User: How does a binder grip a largely helical surface where oily side chains lie among charged ones? It has to cover the first kind without stranding the second away from water. The target here is a DUF4286 domain-containing protein from Bacteroidota, and the binder is a nanobody.

Target: MLIFNTTYLVENEFYPQWINWVQESLIPFMMSTAGFSEPQIAKVLSGESVKETSYSVQFKISDKNALNDWMRQYGEDFAKLCSANFGNHVLFFSTMLELINDDK

Starting nanobody: QVQLQESGGGLVQAGGSLRLSCAASGNLNDFILFGWYRQAPGKEREFVAGIRDDDTNYADSVKGRFTISRDNAKNTVYLQMNSLKPEDTAVYYCAAYSTDRGRAYWGQGTQVTVSS

This is the structural model for those sequences.
Amino acid sequence: MLIFNTTYLVENEFYPQWINWVQESLIPFMMSTAGFSEPQIAKVLSGESVKETSYSVQFKISDKNALNDWMRQYGEDFAKLCSANFGNHVLFFSTMLELINDDK
Amino acid sequence: QVQLQESGGGLVQAGGSLRLSCAASGNLNDFILFGWYRQAPGKEREFVAGIRDDDTNYADSVKGRFTISRDNAKNTVYLQMNSLKPEDTAVYYCAAYSTDRGRAYWGQGTQVTVSS
């Protein structure tokens, strides 16, 4: 089981627009593309500041083949989607995680 | 302006079939993906099916019963729903996704009610 994680560094005054975009555009897009489940949005509590806060948006996907297929088909589209609305007021960076202690 | 309009909802007996349509209007050249979602009263909106070109994706709860398809000439996306169950009762929403515009566009929804 893998996690596709994207961490967003969000300027605080842009949070209302960003969270709405996550809920109404990003999550529906990701769920429609293939293989993703269990969307989670989390606030990163370390490194908060008066100006900006980090958030994690995560999706589960079954295996590396499914993730590689998705990246091939949708990776460029995902990057365009994430960069279209907020300029440098929201920065983002994705990581692919493998669940080590998820033996069940 | 892009607009999506769902149709084909209604009341149907369990085991029956319905076909939903989503007609899209406006400039769709930059749209890459269409999807169906549903929301039952008191529940979160959930994914049902998605389509890009000929590639389709389904929620596990509807696999083998529902089929998404697209008619590019009519700019219309369909959801064929077979073997309907009372738990399929919901408002069904069509969505279209533009990466150049960075957002999803949503229809207003169509009610599907499956009686036991």

Advisor: Everything said here about structures and outcomes comes from computational prediction, not measurement. Numbering is sequential along each chain, with no antibody scheme.

The nanobody meets the target's nonpolar Pro28, Phe29 and Met31 with Ile32 and Leu33 of CDR1, Tyr97 of CDR3, and framework residues Tyr37, Phe47 and Trp106. Its Arg45 and Arg52 form salt bridges with target Glu24 and Asp77, respectively. Each variant is compared with the template, meaning the best design so far.

User: What happens with Arg52 to Ile and Gly102 to Tyr?

Advisor: Besides its salt bridge, Arg52 in CDR2 touches target Tyr74 and hydrogen-bonds to the Gln73 backbone. The backbone of Gly102 in CDR3 bonds to target Trp21 and Asn85. The modelled interface deteriorates sharply, and no reliable pose emerges. Losing a charge pair or crowding CDR3 could each be responsible.

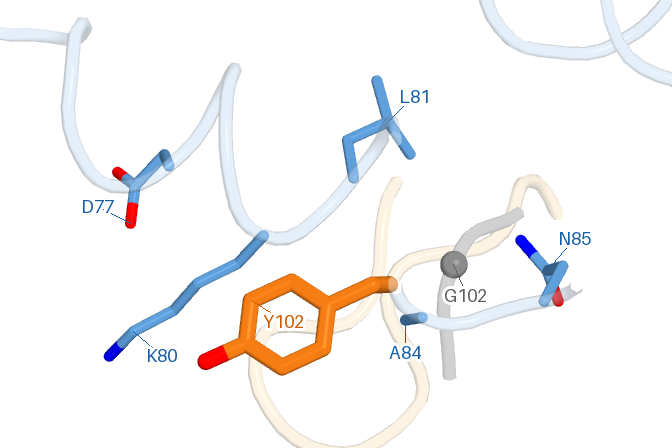
Gly102 to Tyr, with the old residue gray, the new one orange, and target Asp77, Lys80, Leu81, Ala84 and Asn85 blue. Each close-up shows one of several predicted models, with close polar atoms joined by dashes; the description keeps to bonds found in a majority of the models.

User: And Ile32 to Val, Asp53 to Arg and Asp54 to Thr?

Advisor: Ile32 rests against target Phe29 and Asp77, while neither CDR2 aspartate has a lasting contact. The modelled interface improves, and this becomes the template. Val32 keeps only the Asp77 contact, and Arg53 and Thr54 have no steady partners in this model. Removing two negative charges from a loop near target Asp77 may help, though no change is isolated.

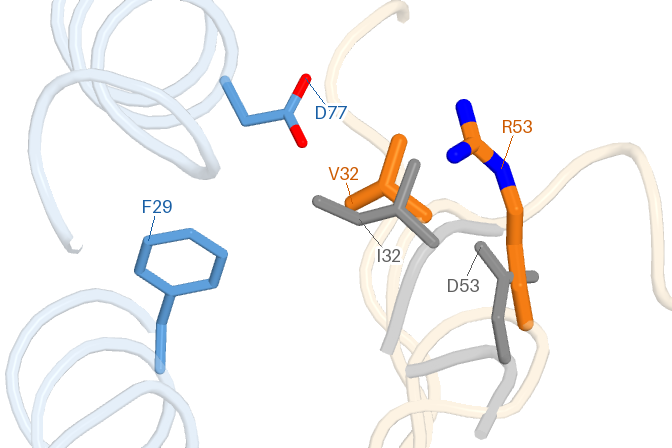
Ile32 to Val and Asp53 to Arg, with target Phe29 and Asp77.

User: What about Thr99 to Ser with Arg101 to Tyr?

Advisor: In CDR3, Thr99 lies against target Asp77 and Lys80, and Arg101 grazes target Ala84 and Asn85. This pair makes the modelled interface deteriorate greatly. Ser99 keeps the packing and adds a hydrogen bond to Asp77, and Tyr101 remains peripheral. Binder Tyr97 loses a bond to the target's Phe29 backbone, but the contacts hardly explain so large a decline.

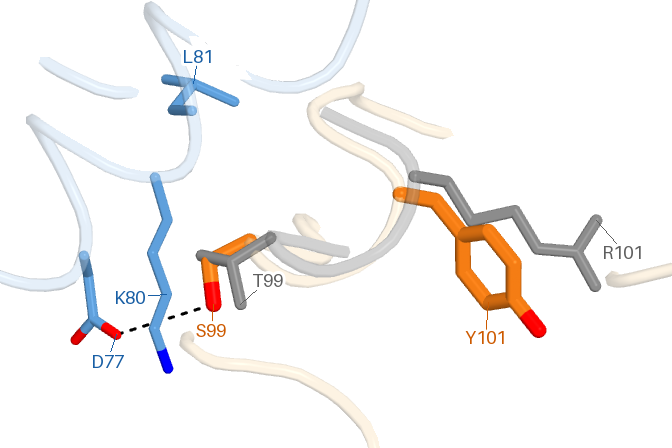
Thr99 to Ser and Arg101 to Tyr, with target Asp77, Lys80 and Leu81.

User: How do Asn57 to Tyr and Ala104 to Leu fare?

Advisor: Asn57 in CDR2 hydrogen-bonds to the target backbone at Ser32 and Thr33. Ala104 in CDR3 sits against target Ser25 and bonds to it through its own backbone. The modelled interface deteriorates severely, leaving no dependable pose. Either larger side chain may obstruct the close approach that such bonds need.

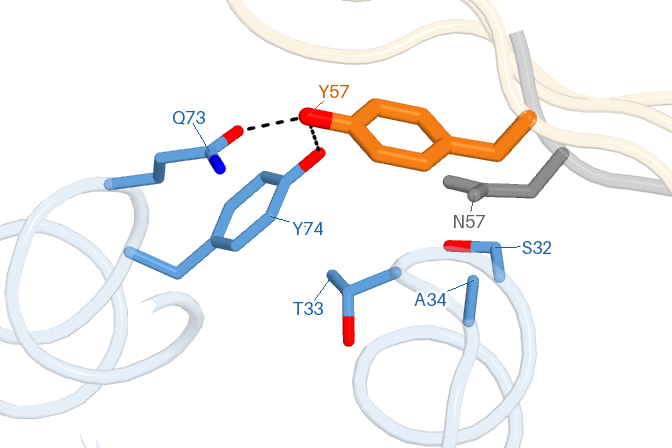
Asn57 to Tyr, with target Ser32, Thr33, Ala34, Gln73 and Tyr74.

User: What follows from Tyr97 to Ile with Thr99 to Ser?

Advisor: Tyr97 covers target Pro28 and Phe29 and bonds to the latter's backbone, while Thr99 touches target Asp77 and Lys80. Here the modelled interface improves, and both changes enter the template. Ile97 keeps the nonpolar contacts, suggesting that the tyrosine hydroxyl is dispensable. Ser99 adds a hydrogen bond to Asp77, although binder Arg52 loses its salt bridge there. Binder Val32 now reaches target Phe29 and Tyr74. Since serine also appears in the failed variant with Tyr101, its value cannot be judged alone.

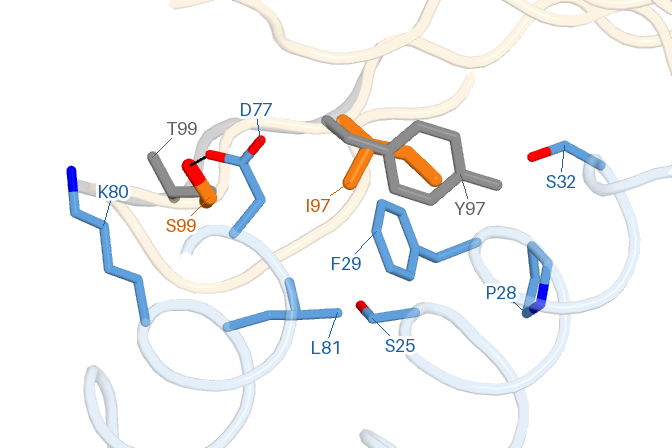
Tyr97 to Ile and Thr99 to Ser, with target residues including Pro28, Phe29, Asp77 and Lys80.

User: What does Gly102 to Leu do by itself?

Advisor: The glycine backbone bonds to target Trp21 and Asn85. With leucine, the modelled interface deteriorates steeply. Leu102 reaches target Phe29, Phe78 and Leu81 but gives up the Asn85 bond. A salt bridge that binder Arg53 makes with target Asp77 in the template also disappears. Making room for the side chain probably shifts the binder, at a cost that the extra hydrophobic contact does not repay.

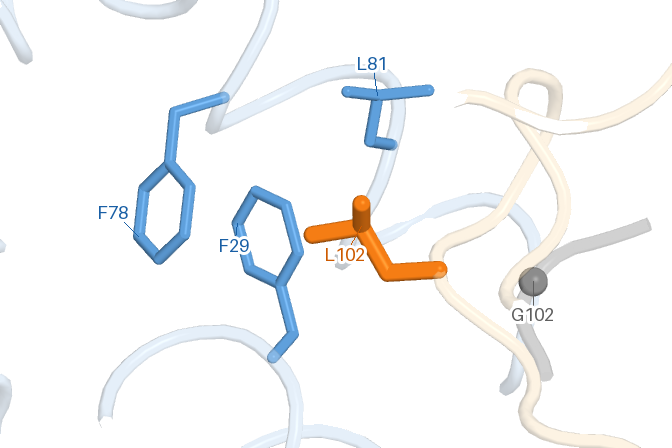
Gly102 to Leu, with the old binder laid onto the new pose beside target Phe29, Phe78 and Leu81.

User: Suppose the changes are Arg52 to Ser, Arg53 to Glu and Ser99 to Gly?

Advisor: Arg52 bonds to target Thr33 and touches Tyr74, Arg53 pairs with target Asp77, and Ser99 contacts target Asp77 and Lys80. The modelled interface deteriorates drastically, with no credible placement. A likely reason is that Asp77 loses two partners and faces a like charge instead.

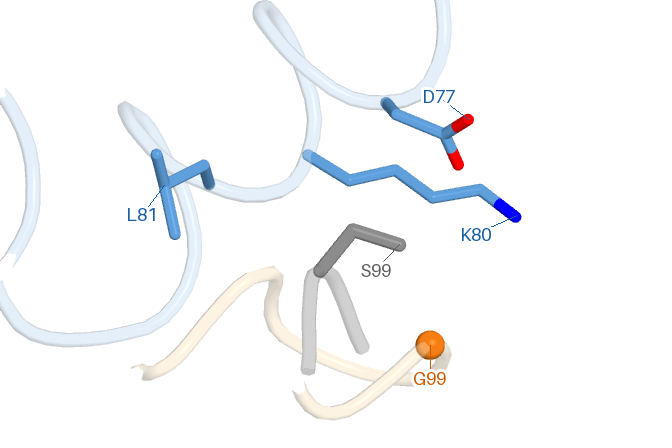
Ser99 to Gly, overlaid on the template's pose, with target Asp77, Lys80 and Leu81.

User: And Thr54 to Leu?

Advisor: Thr54 now hydrogen-bonds to target Gln73 and Tyr74. The modelled interface holds about level, so the template keeps threonine. Leu54 only brushes those residues, which suggests that the bonds add little net benefit, perhaps because water can replace them.

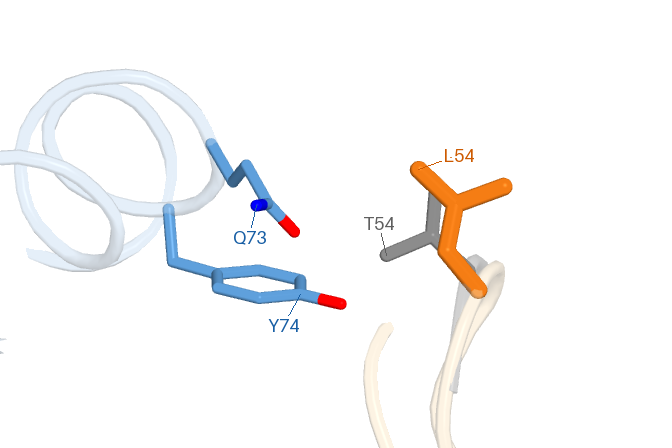
Thr54 to Leu, with target Gln73 and Tyr74.

User: What comes of Leu33 to Phe plus Asn57 to Thr?

Advisor: Leu33 leans on target Ser32, while Asn57 bonds to that residue's backbone and touches target Ala34. There is a large deterioration in the modelled interface. Both replacements keep those contacts, but binder Val32 leaves target Phe29 and Tyr74, and binder Arg53 loses its salt bridge. The new shapes may disturb how neighbouring residues sit.

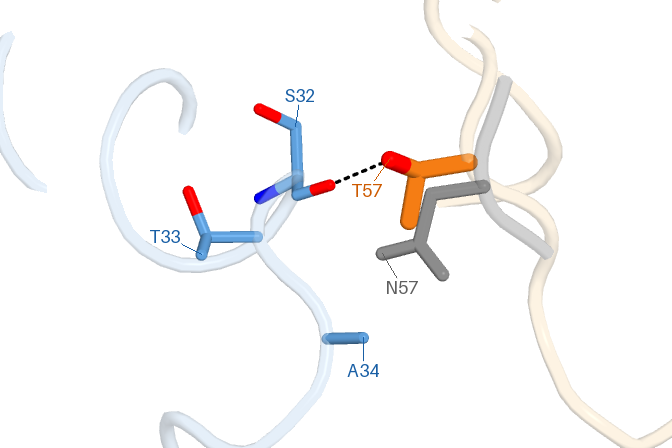
Asn57 to Thr, with target Ser32, Thr33 and Ala34.

User: How about Ile97 to Asn, Arg101 to Trp and Arg103 to Gly?

Advisor: Ile97 covers target Pro28 and Phe29. Arg101 skims target Ala84 and Asn85, and Arg103 skims target Ser25, Leu81 and Asn85. The modelled interface deteriorates badly, and the pose becomes uncertain. An amide is a poor match for that nonpolar patch, though the other changes could also reshape CDR3.

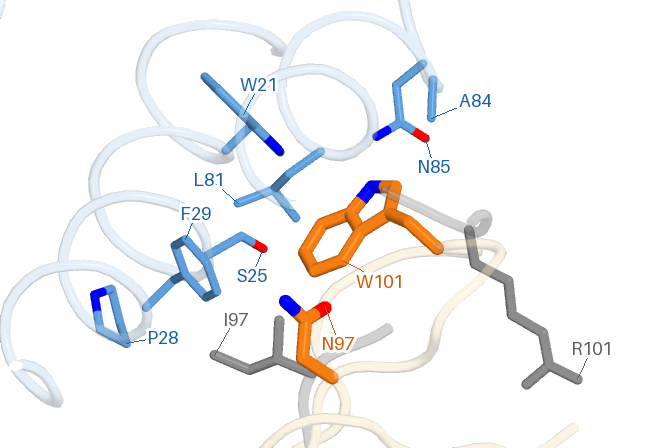
Arg101 to Trp and Ile97 to Asn, overlaid on the template's pose, with target residues including Pro28, Phe29, Ala84 and Asn85.

User: What is the effect of Ser98 to Asn and Arg101 to Lys?

Advisor: Both CDR3 residues touch the target lightly, Ser98 at Leu81 and Arg101 at Ala84 and Asn85. The modelled interface deteriorates. The light contacts persist and binder Leu33 gains packing, but binder Arg53 loses its bridge to target Asp77, so the cost may be indirect.

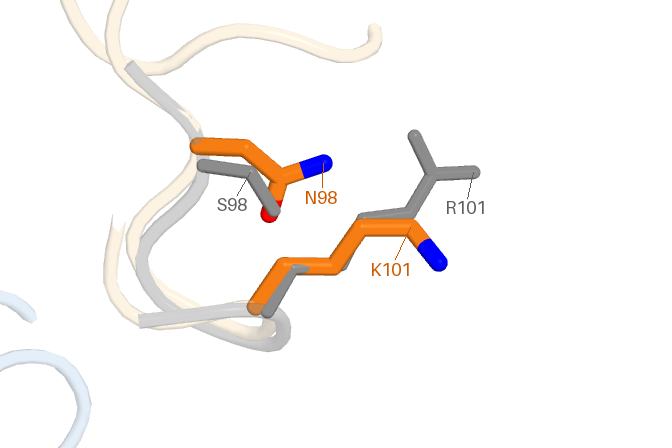
Arg101 to Lys and Ser98 to Asn, with no target residue close enough to draw.

User: And Ile97 to Lys, Asp100 to Tyr and Arg103 to Thr?

Advisor: Ile97 sits on target Pro28 and Phe29, Asp100 forms a salt bridge with target Lys80, and Arg103 has only glancing contacts. Together the changes make the modelled interface deteriorate heavily, without a trustworthy pose. Placing a charge on a nonpolar patch and removing a charge pair are both plausible causes.

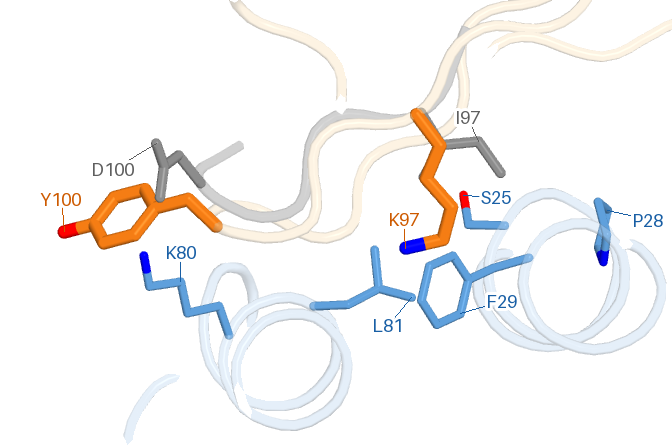
Ile97 to Lys and Asp100 to Tyr, overlaid on the template's pose, with target Ser25, Pro28, Phe29, Lys80 and Leu81.

User: What about Thr54 to Tyr, Gly102 to Ser and Arg103 to Asn?

Advisor: Thr54 bonds to target Gln73 and Tyr74, Gly102 bonds to target Trp21 and Asn85, and Arg103 lies at the fringe. The modelled interface deteriorates sharply, and no pose is convincing. Even serine may be too large at binder position 102, but the accompanying changes leave that open.

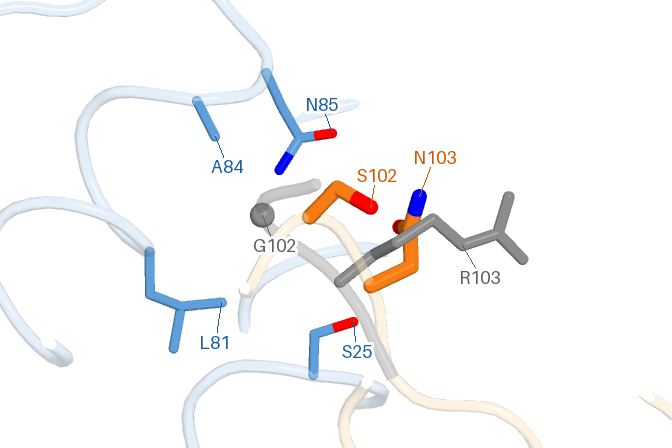
Gly102 to Ser and Arg103 to Asn, with target Ser25, Leu81, Ala84 and Asn85.

User: How does Val32 to Gln with Asn57 to Leu turn out?

Advisor: Val32 nestles among target Phe29, Tyr74 and Asp77. Asn57 bonds to the target's Ser32 backbone and touches Ala34. The deterioration of the modelled interface is severe, with no settled pose. Both changes look mismatched, since glutamine brings a polar group to an aromatic patch and leucine's side chain cannot hydrogen-bond.

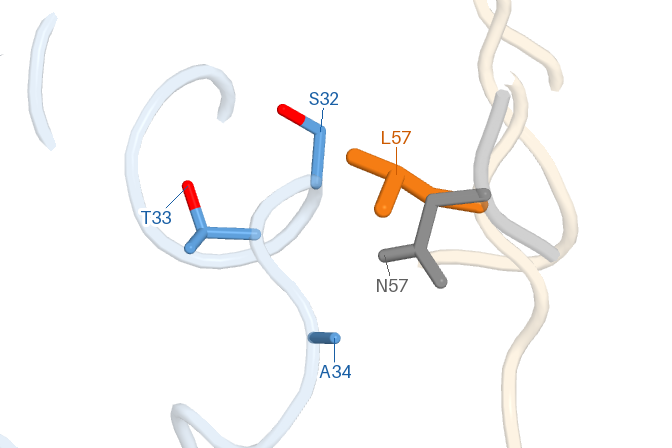
Asn57 to Leu, with target Ser32, Thr33 and Ala34.

User: What does Leu28 to Ile do?

Advisor: Leu28, in CDR1, has no consistent contact with the target. The modelled interface improves, and Ile28 joins the template. It has no steady contact either, so the contacts do not explain the gain. An effect on loop shape is only a conjecture.

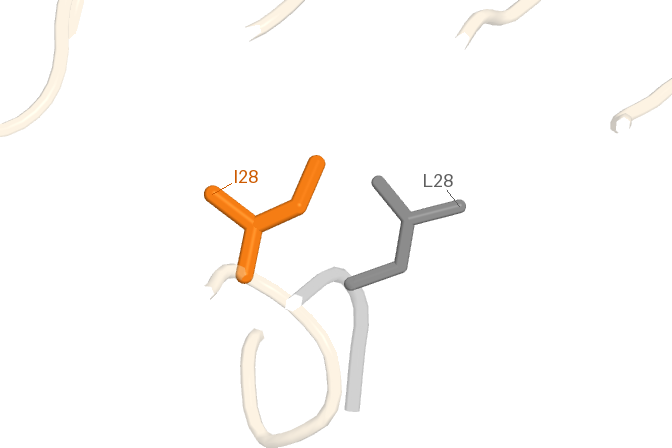
Leu28 to Ile, with no target residue near enough to draw.

User: And Ser99 to Tyr?

Advisor: Ser99 touches target Asp77 and hydrogen-bonds to it. With tyrosine, the modelled interface deteriorates greatly. The ring contacts target Asp77, Lys80 and Leu81, but the bond is gone, and binder Val32 loses target Phe29 and Tyr74. A short side chain seems to place its hydroxyl where a long one cannot.

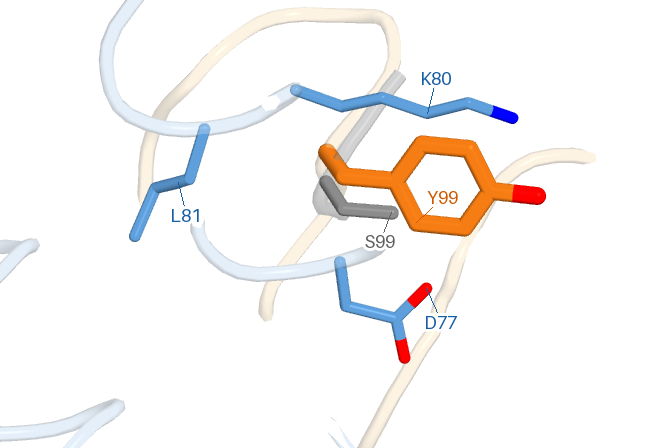
Ser99 to Tyr, with target Asp77, Lys80 and Leu81.

User: What happens with Arg53 to Leu?

Advisor: Arg53 pairs with target Asp77, lies against Tyr74 and bonds to the Gln73 backbone. The modelled interface deteriorates by a wide margin. Leu53 finds no steady partner, and although binder Arg52 takes over the salt bridge and backbone bond, that does not compensate. This single change suggests that arginine's reach and charge matter specifically at position 53.

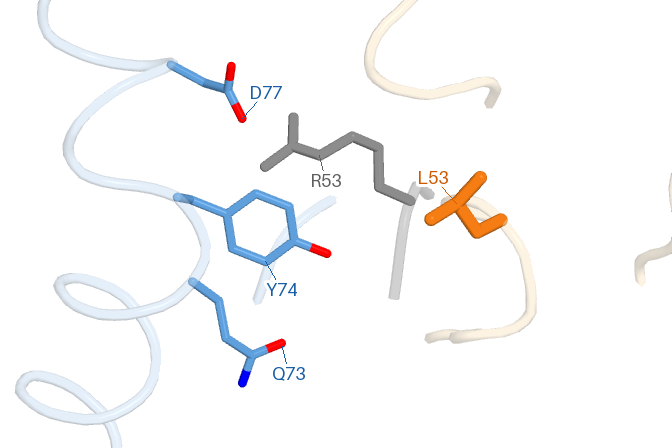
Arg53 to Leu, with target Gln73, Tyr74 and Asp77.

User: How about Asp55 to Trp?

Advisor: Asp55 in CDR2 hydrogen-bonds to target Tyr74. The modelled interface deteriorates drastically, and the binder cannot be placed reliably. Tryptophan removes a compact hydrogen-bond acceptor and may also crowd the loop.

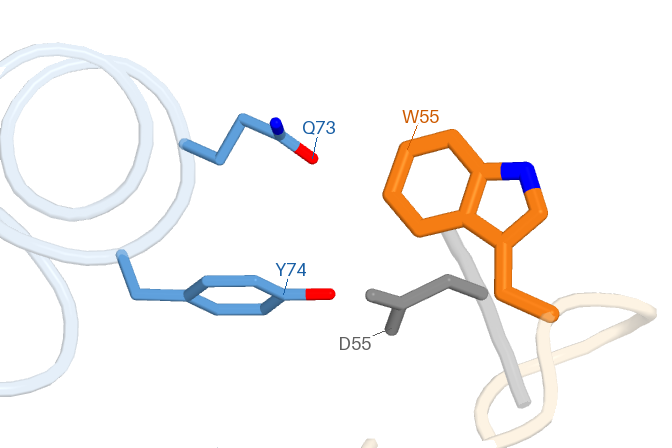
Asp55 to Trp, overlaid on the template's pose, with target Gln73 and Tyr74.

User: And Asn57 to Val with Gly102 to Asn?

Advisor: Asn57 bonds to the target's Ser32 backbone, and Gly102 to target Trp21 and Asn85. Again the modelled interface deteriorates steeply. Val57 only grazes Ser32, while Asn102 bonds to and rests on Asn85 but loses Trp21. Each change removes a hydrogen bond, so both may contribute.

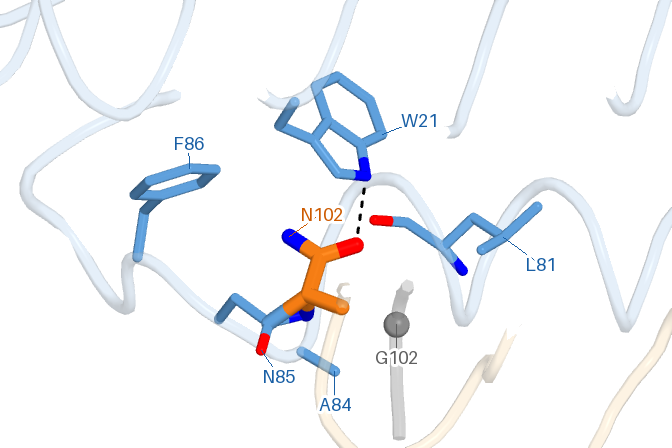
Gly102 to Asn, with target Trp21, Leu81, Ala84, Asn85 and Phe86.

User: Which design comes out best?

Advisor: It is the template carrying Leu28 to Ile, Ile32 to Val, Asp53 to Arg, Asp54 to Thr, Tyr97 to Ile and Thr99 to Ser. Its modelled interface improves greatly on the starting one and is predicted with confidence.

Its sequence is: QVQLQESGGGLVQAGGSLRLSCAASGNINDFVLFGWYRQAPGKEREFVAGIRRTDTNYADSVKGRFTISRDNAKNTVYLQMNSLKPEDTAVYYCAAISSDRGRAYWGQGTQVTVSS

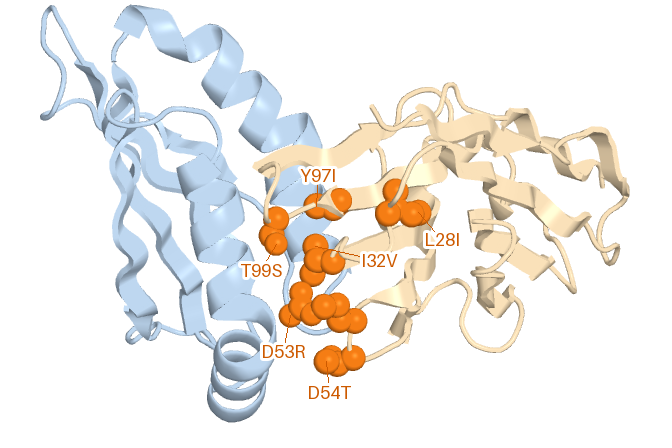
The whole final complex, with the target pale blue, the binder pale orange and the side chains that differ from the start as orange spheres.

User: So what does this target want from a binder?

Advisor: The predictions favor nonpolar cover for target Pro28 and Phe29, supplied here by binder Ile97 and Val32 alongside Tyr37 and Trp106. Binder Phe47 on target Met31 and binder Arg45 on target Glu24 extend the interface, although no variant tests the framework.

Around target Tyr74, Asp77 and Lys80, they favor matched polar partners on the binder: a long positive side chain at 53, a small hydroxyl at 99 and an aspartate at 55, each supported by a single change. Arg52 and Asp100 also appear useful, whereas position 54 tolerates leucine.

Where hydrogen bonds involve a backbone, they favor keeping binder Gly102 and, less certainly, Asn57 and Ala104, which are never changed alone. They argue against bulk at binder positions 55, 99 and 102 and, more tentatively, against amides or charges on the nonpolar patch and negative charge facing target Asp77.